Mutating a minibinder against an extradiol dioxygenase

The target was an extradiol dioxygenase from Alphaproteobacteria.

Target sequence: MTDPSGRKSGLKLQFFSFLVPTYEAGIDFFIDVLGFTLIENTKQSETKRWVRVVGPAGGGEILLVVPSTERQTNAIGSQTGGKVGFFLYAEDFSAEYDRLKALGLDFQEAVRNEAYGQVCVFRDPFGNLWDLLGPPS

Starting minibinder: EKTVKIYIVPPIKTEDGNWKLNGFLILRKKGGKLYFYPNFPIVTKKKEELLEEFKEFLEELEEEINEGEFKFDLEKIIEEVKKEIKK

Predicted structure:
């Protein structure tokens, strides 16, 4: 039972950083292609913005970040070293898969049916690998 | 109002020694259908070949999809992409 205010104690995972070549590239991919919502786009300086996006069904947030060093630039598309680094869950897997496939998103494999559910890896246009996940079929 | 937006990632060198240009293109009329092109078919032996291959890609895309509806300003786009490639 939570206290009367409804607040819970402890740590909350707020969001993860996602490297993009420009804020606009990230915004347009997440909003126009993935269907995310832009919940903040606040200028911090001439070169830095606080840009937060969240999926239409809620859940974890992504903070878009633009590199300021060559090392960070070289990490665009590979910030998890070539491993699948990002995971999207769709309650209606077939609907989201069909929509994204029709848009031309780069699915790397045929849909797999695992004990935990459906899964299909895709590559985003920055180079990162993602799992699209859904419930068991 | 029409939009033509092109986003590129600085080029990467693949393990087999080629150069690859990642990015995507978005085309939209105001209130209209989104066209999304995330897979540039651009892999070259030399980095300096990337711009010409990208230009050819845009010319083919303009012919196949636009039917005159979207006109790419190729000179302006290539100059902007050239700057991004050099980063």
């Amino acid at each position: 039972m939570t206290d009367p205010s409804g607040r819970k104690s402890g740590l909350k995972l707020q969001f993860f950083s996602f490297l993009v070549p420009t804020y606009e590239a990230g915004i347009d991919f997440f909003i126009d292609v993935l269907g995310f919502t832009l919940i903040e786009n606040t200028k911090q300086s001439e070169t830095k913005r606080w840009v937060r996006v969240v999926g239409p069904a809620g859940g974890g947030e992504i903070l878009l970040v633009v590199p300021s060093t060559e090392r960070q630039t070289n990490a665009i598309g590979s910030q998890t070293g070539g491993k699948v680094g990002f995971f999207l869950y769709a309650e209606d897997f077939s609907a989201e898969y069909d929509r994204l496939k029709a848009l031309g998103l780069d699915f790397q494999e045929a849909v797999r049916n695992e004990a935990y559910g459906q899964v299909c890896v895709f590559r985003d246009p920055f180079g990162n690998l993602w799992d699209l996940l859904g419930p068991p079929s | 109002e029409k939009t033509v937006k092109i986003y590129i990632v600085p080029p990467i060198k693949t393990e087999d020694g080629n150069w690859k240009l990642n990015g995507f293109l978005i085309l939209r009329k105001k209130g209209g259908k989104l066209y999304f092109y995330p897979n540039f078919p651009i892999v070259t032996k030399k980095k300096e070949e990337l711009l010409e291959e990208f230009k050819e890609f845009l010319e083919e895309l303009e012919e196949e999809i636009n039917e005159g509806e979207f006109k790419f300003d190729l000179e302006k786009i290539i100059e902007e992409v050239k700057k991004e490639i050099k980063k």

All structures and outcomes here were computed, and none was confirmed by experiment.

The first candidate carried P38->H in the binder's fourth strand, where proline lay against target G104. Predicted binding improved over the starting design, and the mutation was kept. H38 found no steady partner. Binder V9 gained target P21 and binder N22 gained target F126, while binder F36 lost its hydrophobic contacts. Proline suits strands poorly, so removing it may have let the binder settle differently.

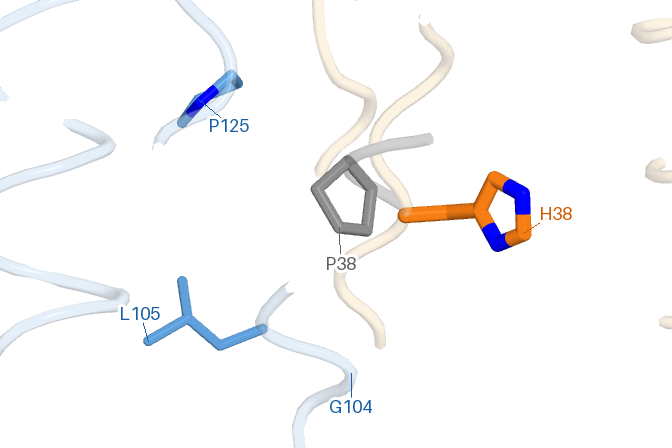
Binder P38->H near target G104, L105 and P125, with the old side chain gray, the new one orange and target residues blue. Throughout, dashed lines are the polar contacts of just the one model drawn; only those that persist from model to model count as bonds in the text.

The binder was next changed by N39->V, replacing an asparagine that touched target P125. No net effect on binding was predicted, and N39 stayed. Valine made no steady contact, suggesting that the original one mattered little.

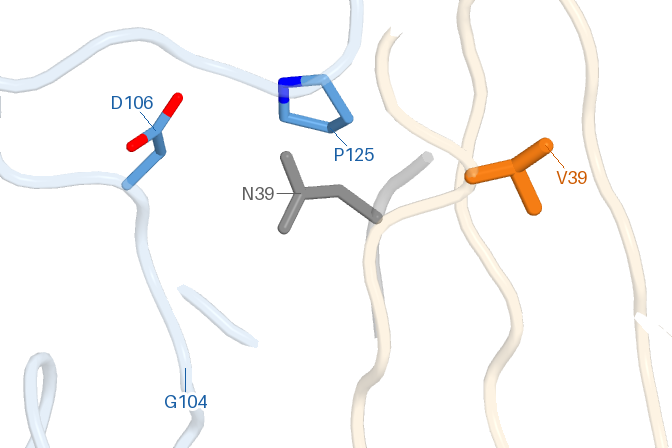
Binder N39->V near target G104, D106 and P125.

The next candidate combined I12->F, N22->V and L34->Y. Binder I12 had touched target N74, N22 had met target F126 and hydrogen-bonded to its backbone, and L34 had rested on target D32 and L103. This was predicted to be a far weaker binder than the best design so far. It could not be placed reliably on the target, so no single mutation could be blamed.

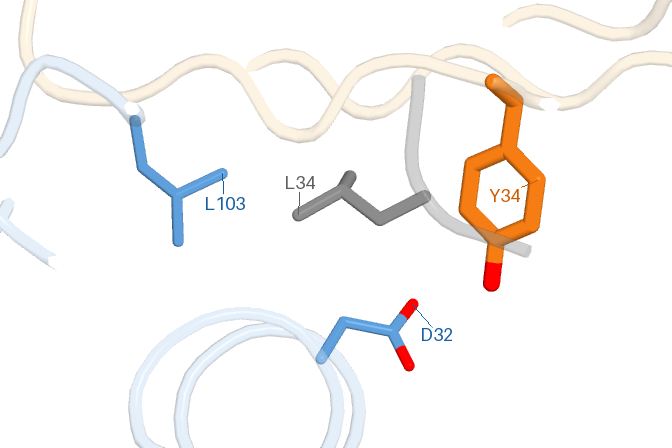
Binder L34->Y near target D32 and L103, with the candidate laid onto the earlier design's pose.

V9->F enlarged a binder loop residue nestled among target P21, I76 and F126. Computed affinity turned out much lower. F9 reached target A25 but lost I76, while binder P10 left target T73 and binder N22 left target F126. The ring was probably too large for this hydrophobic site and displaced its neighbors.

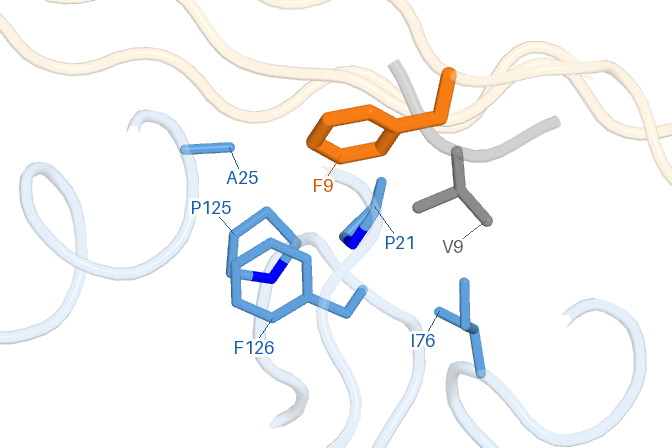
Binder V9->F among target P21, A25, I76 and F126.

F36->R replaced a fourth-strand binder residue that no longer had a steady target contact. Its predicted binding was judged better, and it was carried forward. R36 only grazed target A102 and L103, but binder L34 gained target V33, and binder Y37 gained target L105 and P125. The benefit seemed indirect: a flexible, charged side chain may have suited this edge position and let its neighbors fit more closely.

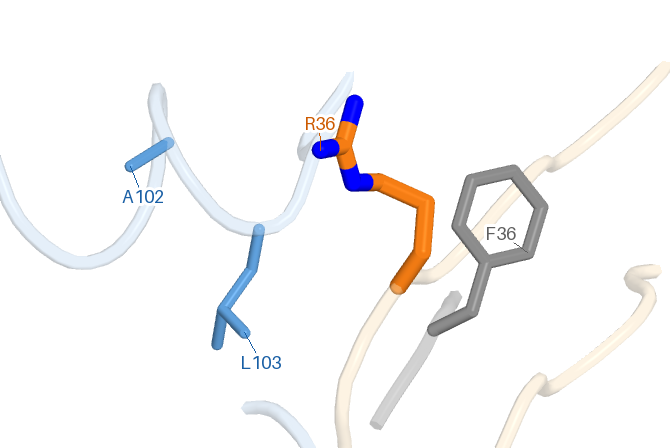
Binder F36->R beside target A102 and L103.

Y7->K, V9->W and R28->V came together. Binder Y7 had lain along target E24, A25 and D28, hydrogen-bonding to D28. Binder V9 had sat among target P21, I76 and F126, and binder R28 had formed salt bridges with target D28 and D32. The modelled grip loosened greatly, and no dependable binding position emerged. Crowding at position 9, the missing tyrosine and the lost charge pairing could all have contributed.

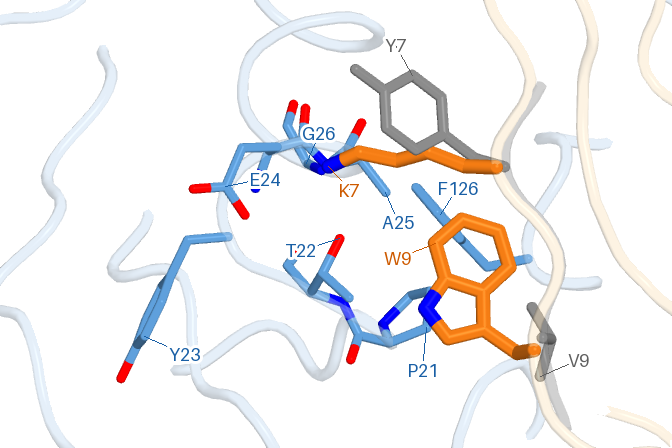
Binder V9->W and Y7->K near target P21, E24, A25 and F126, with the candidate laid onto the earlier design's pose.

L34->E altered the binder loop residue touching target D32, V33 and L103. Predicted binding weakened relative to the best design so far. E34 held no steady contact, although binder Y35 picked up target D32. Glutamate was likely repelled by that aspartate and ill-suited to the two hydrophobic residues.

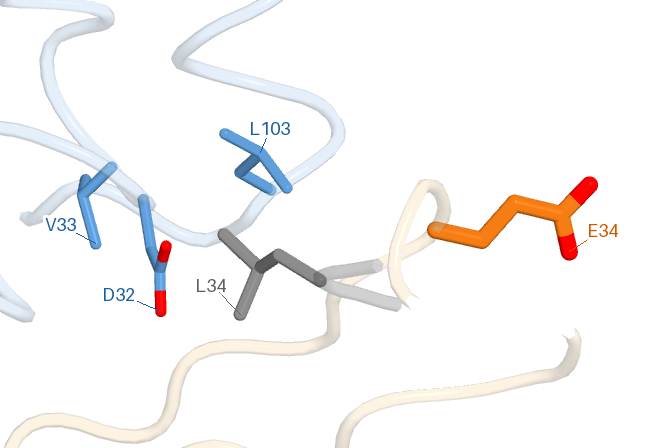
Binder L34->E near target D32, V33 and L103.

The binder was then changed by N22->L, R36->Y and N39->K. Its N22 had touched target F126, R36 had skimmed target A102 and L103, and N39 had met target P125 and hydrogen-bonded to target D106. A large impairment was predicted. The binder shifted, bringing L22 to target T73, Y36 to target L105 and P125, and K39 just within reach of target I76. Binder V9 lost target I76 and F126, and new contacts near target E70 apparently did not compensate. Which mutation drove the shift was unclear.

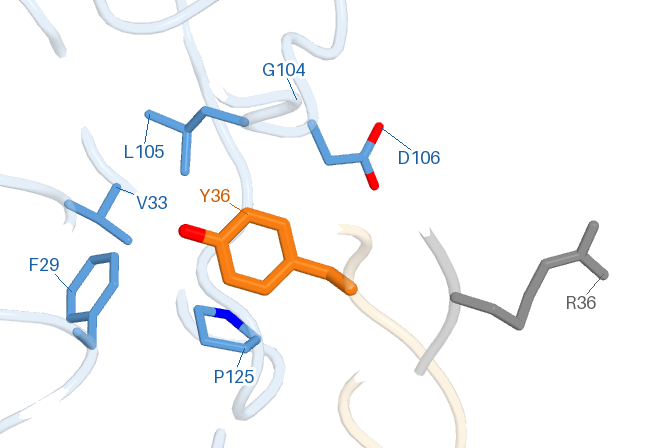
Binder R36->Y near target F29, V33, L105 and P125, with the old binder laid onto the new pose.

N39->V was tried again, now that the asparagine hydrogen-bonded to target D106 as well as touching P125. The candidate was predicted to bind about as well as the best design so far and was set aside. Valine touched both residues without that hydrogen bond, which therefore seemed dispensable.

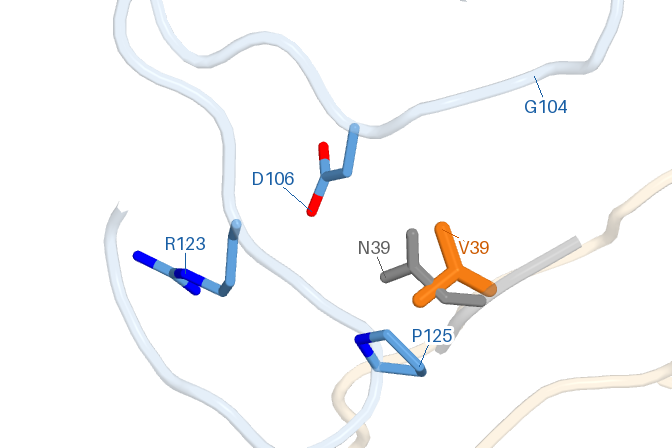
Binder N39->V near target D106, R123 and P125.

F24->M changed a third-strand binder residue that sat against target A25, F29, P125 and F126. Computed affinity was essentially unchanged, and F24 stayed. Methionine kept all but F126, suggesting that this hydrophobic patch did not require an aromatic ring.

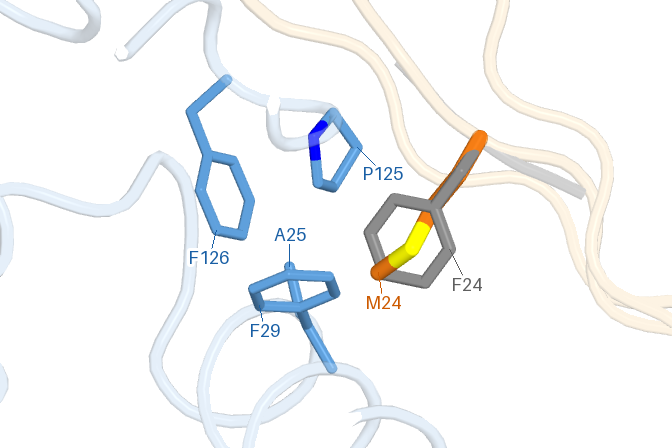
Binder F24->M among target A25, F29, P125 and F126.

F24->M was then combined with L34->V and Y37->F. Binder F24 had covered the patch just described, and L34 had touched target D32, V33 and L103. Binder Y37 had contacted target F29, V33, G104, L105 and P125, with a backbone hydrogen bond to L103. Predicted binding was judged better, and all three mutations were kept. M24 behaved as before, and V34 touched only target D32. F37 retained the backbone bond and lay against target V33, L103, G104 and L105. Binder N39 and P41 both gained target R123. Since F24->M alone had been neutral, the gain probably involved one or both of the others.

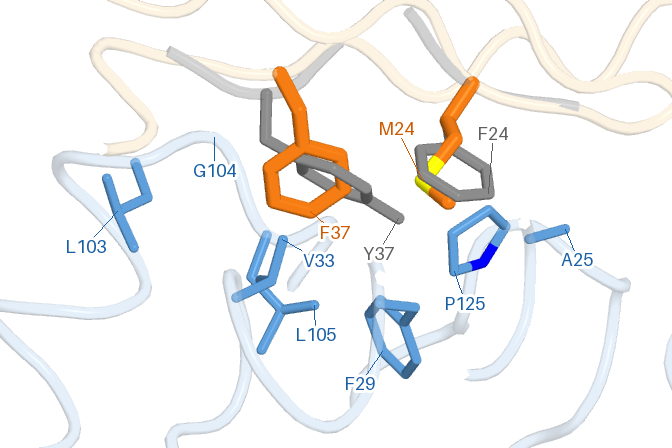
Binder Y37->F and F24->M near target A25, F29, V33, L103 and P125.

The next candidate carried Y7->W, I26->F and R28->Y. Binder Y7 had lain along target E24, A25 and D28, I26 had brushed target D28, and R28 had paired with target D28 and D32. The predicted grip loosened sharply. W7 kept the tyrosine's contacts, F26 touched target D28 and V33, and Y28 hydrogen-bonded to target D32. Losing the arginine's salt bridges was a plausible cause, as was crowding by three aromatic rings.

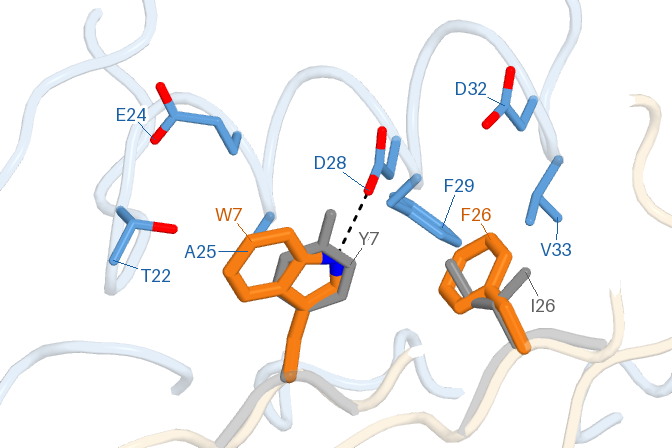
Binder Y7->W and I26->F near target E24, A25, D28 and V33.

P41->Q replaced a binder loop proline resting on target R123. Predicted binding was unchanged, and P41 stayed. Glutamine made the same contact, so this peripheral position appeared tolerant.

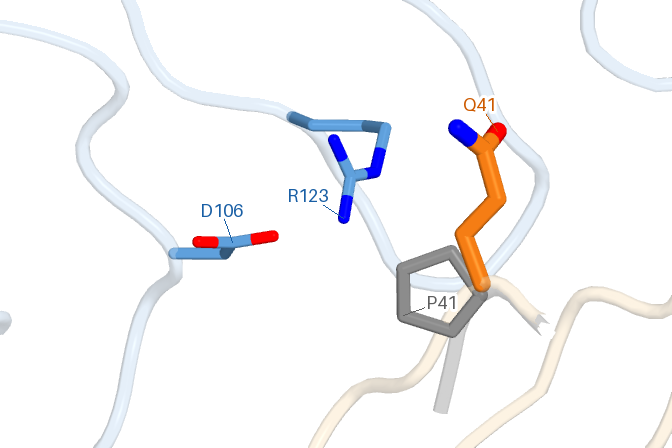
Binder P41->Q near target D106 and R123.

The binder was changed by I8->M, F37->Y and N39->R. Its I8 had grazed target P21, and F37 had covered target V33 and L103 through L105. Binder N39 had touched target D106 and P125 and hydrogen-bonded to the backbone of R123. No net effect was predicted, and none was kept. M8 still only grazed P21, and Y37 regained target F29 and P125. R39 formed a salt bridge with target D106 but approached the positive R123, so attraction and repulsion may have cancelled.

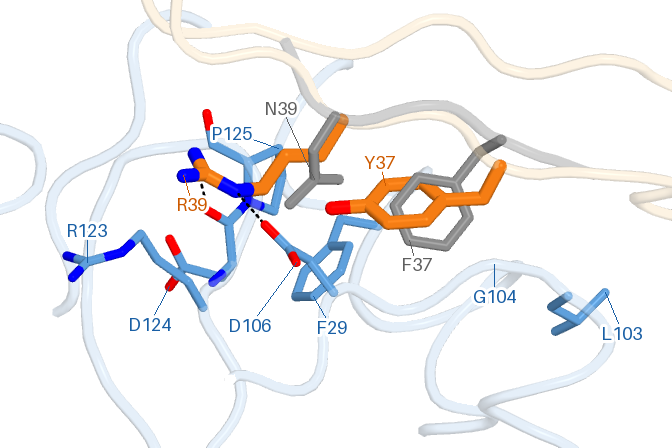
Binder F37->Y and N39->R near target F29, D106, R123 and P125.

N22->P, R28->K and F37->Y followed. Binder N22 had touched target F126, R28 had bridged target D28 and D32, and F37 had covered target V33 and L103 through L105. This was predicted to be a weaker binder than the best design so far. K28 kept both salt bridges and Y37 its backbone bond, but P22 only skimmed target P125 and F126. Proline may have disturbed the strand beside binder G23, whose backbone paired with target P125, although no candidate tested it alone.

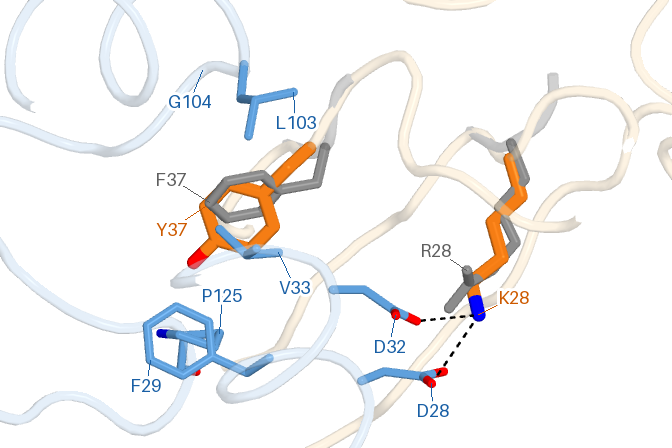
Binder F37->Y and R28->K near target D28, F29, D32 and L103.

V34->A shortened the binder loop residue touching target D32. Computed affinity turned out lower. Alanine still touched D32, so the contacts did not explain the loss. Perhaps the position needed the nonpolar bulk of valine or leucine.

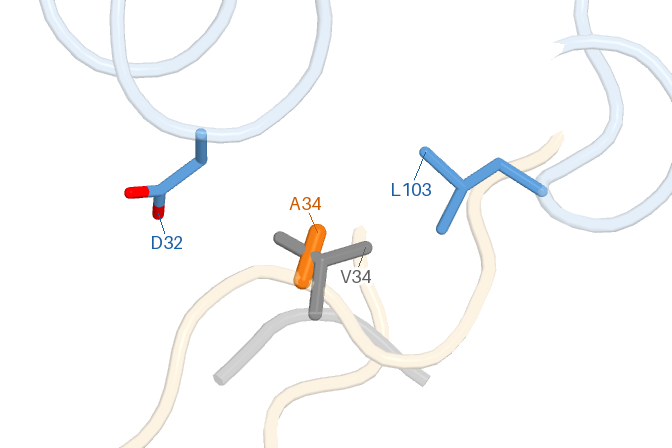
Binder V34->A near target D32 and L103.

I26->R replaced a third-strand binder residue in faint contact with target D28. Its predicted binding was judged worse, even though R26 formed a salt bridge with D28 and binder K5 formed one with target E24. The contacts gave no clear reason. Isoleucine may have supported the strand better, and binder R28 already paired with D28.

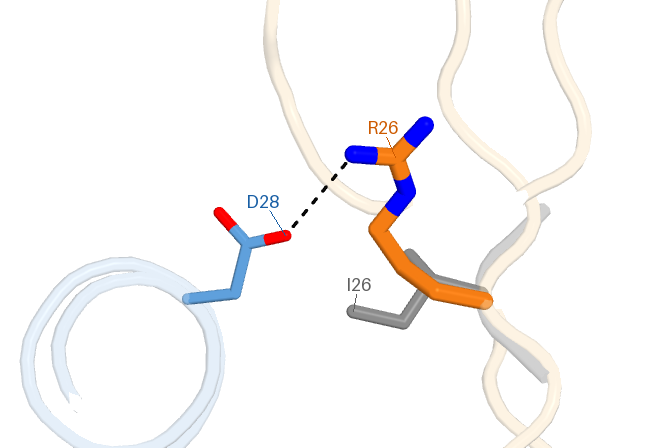
Binder I26->R beside target D28.

The best design overall carried F24->M, L34->V, F36->R, Y37->F and P38->H. It was predicted to bind far better than the start, with a confidently modelled interface.

Final minibinder: EKTVKIYIVPPIKTEDGNWKLNGMLILRKKGGKVYRFHNFPIVTKKKEELLEEFKEFLEELEEEINEGEFKFDLEKIIEEVKKEIKK

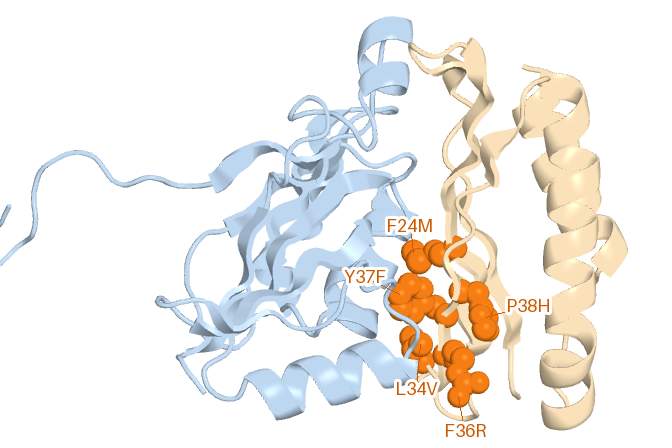
The whole final complex, with the target pale blue, the binder pale orange and side chains that differ from the start as orange spheres.

The predictions favored a binder that covered the target's hydrophobic patches without crowding them. That meant a compact valine at binder position 9 against target P21, I76 and F126, methionine or phenylalanine at 24 against target A25, F29 and P125, and an aromatic ring at 37 near target V33 and L105. Backbone hydrogen bonds joined binder 23 to target P125 and binder 37 to target L103. Along the target's acidic helix, the favored designs kept binder Y7 and R28, facing D28 and, for the arginine, D32, though neither was mutated alone. Binder position 34 suited valine or leucine. Arginine at 36 and histidine at 38 helped with little direct contact, while 39 and 41 were tolerant.

The predictions argued against large rings at binder position 9, glutamate or alanine at 34, and arginine at 26, and proline was the poorer choice at 38. An added salt bridge did not by itself bring better predicted binding.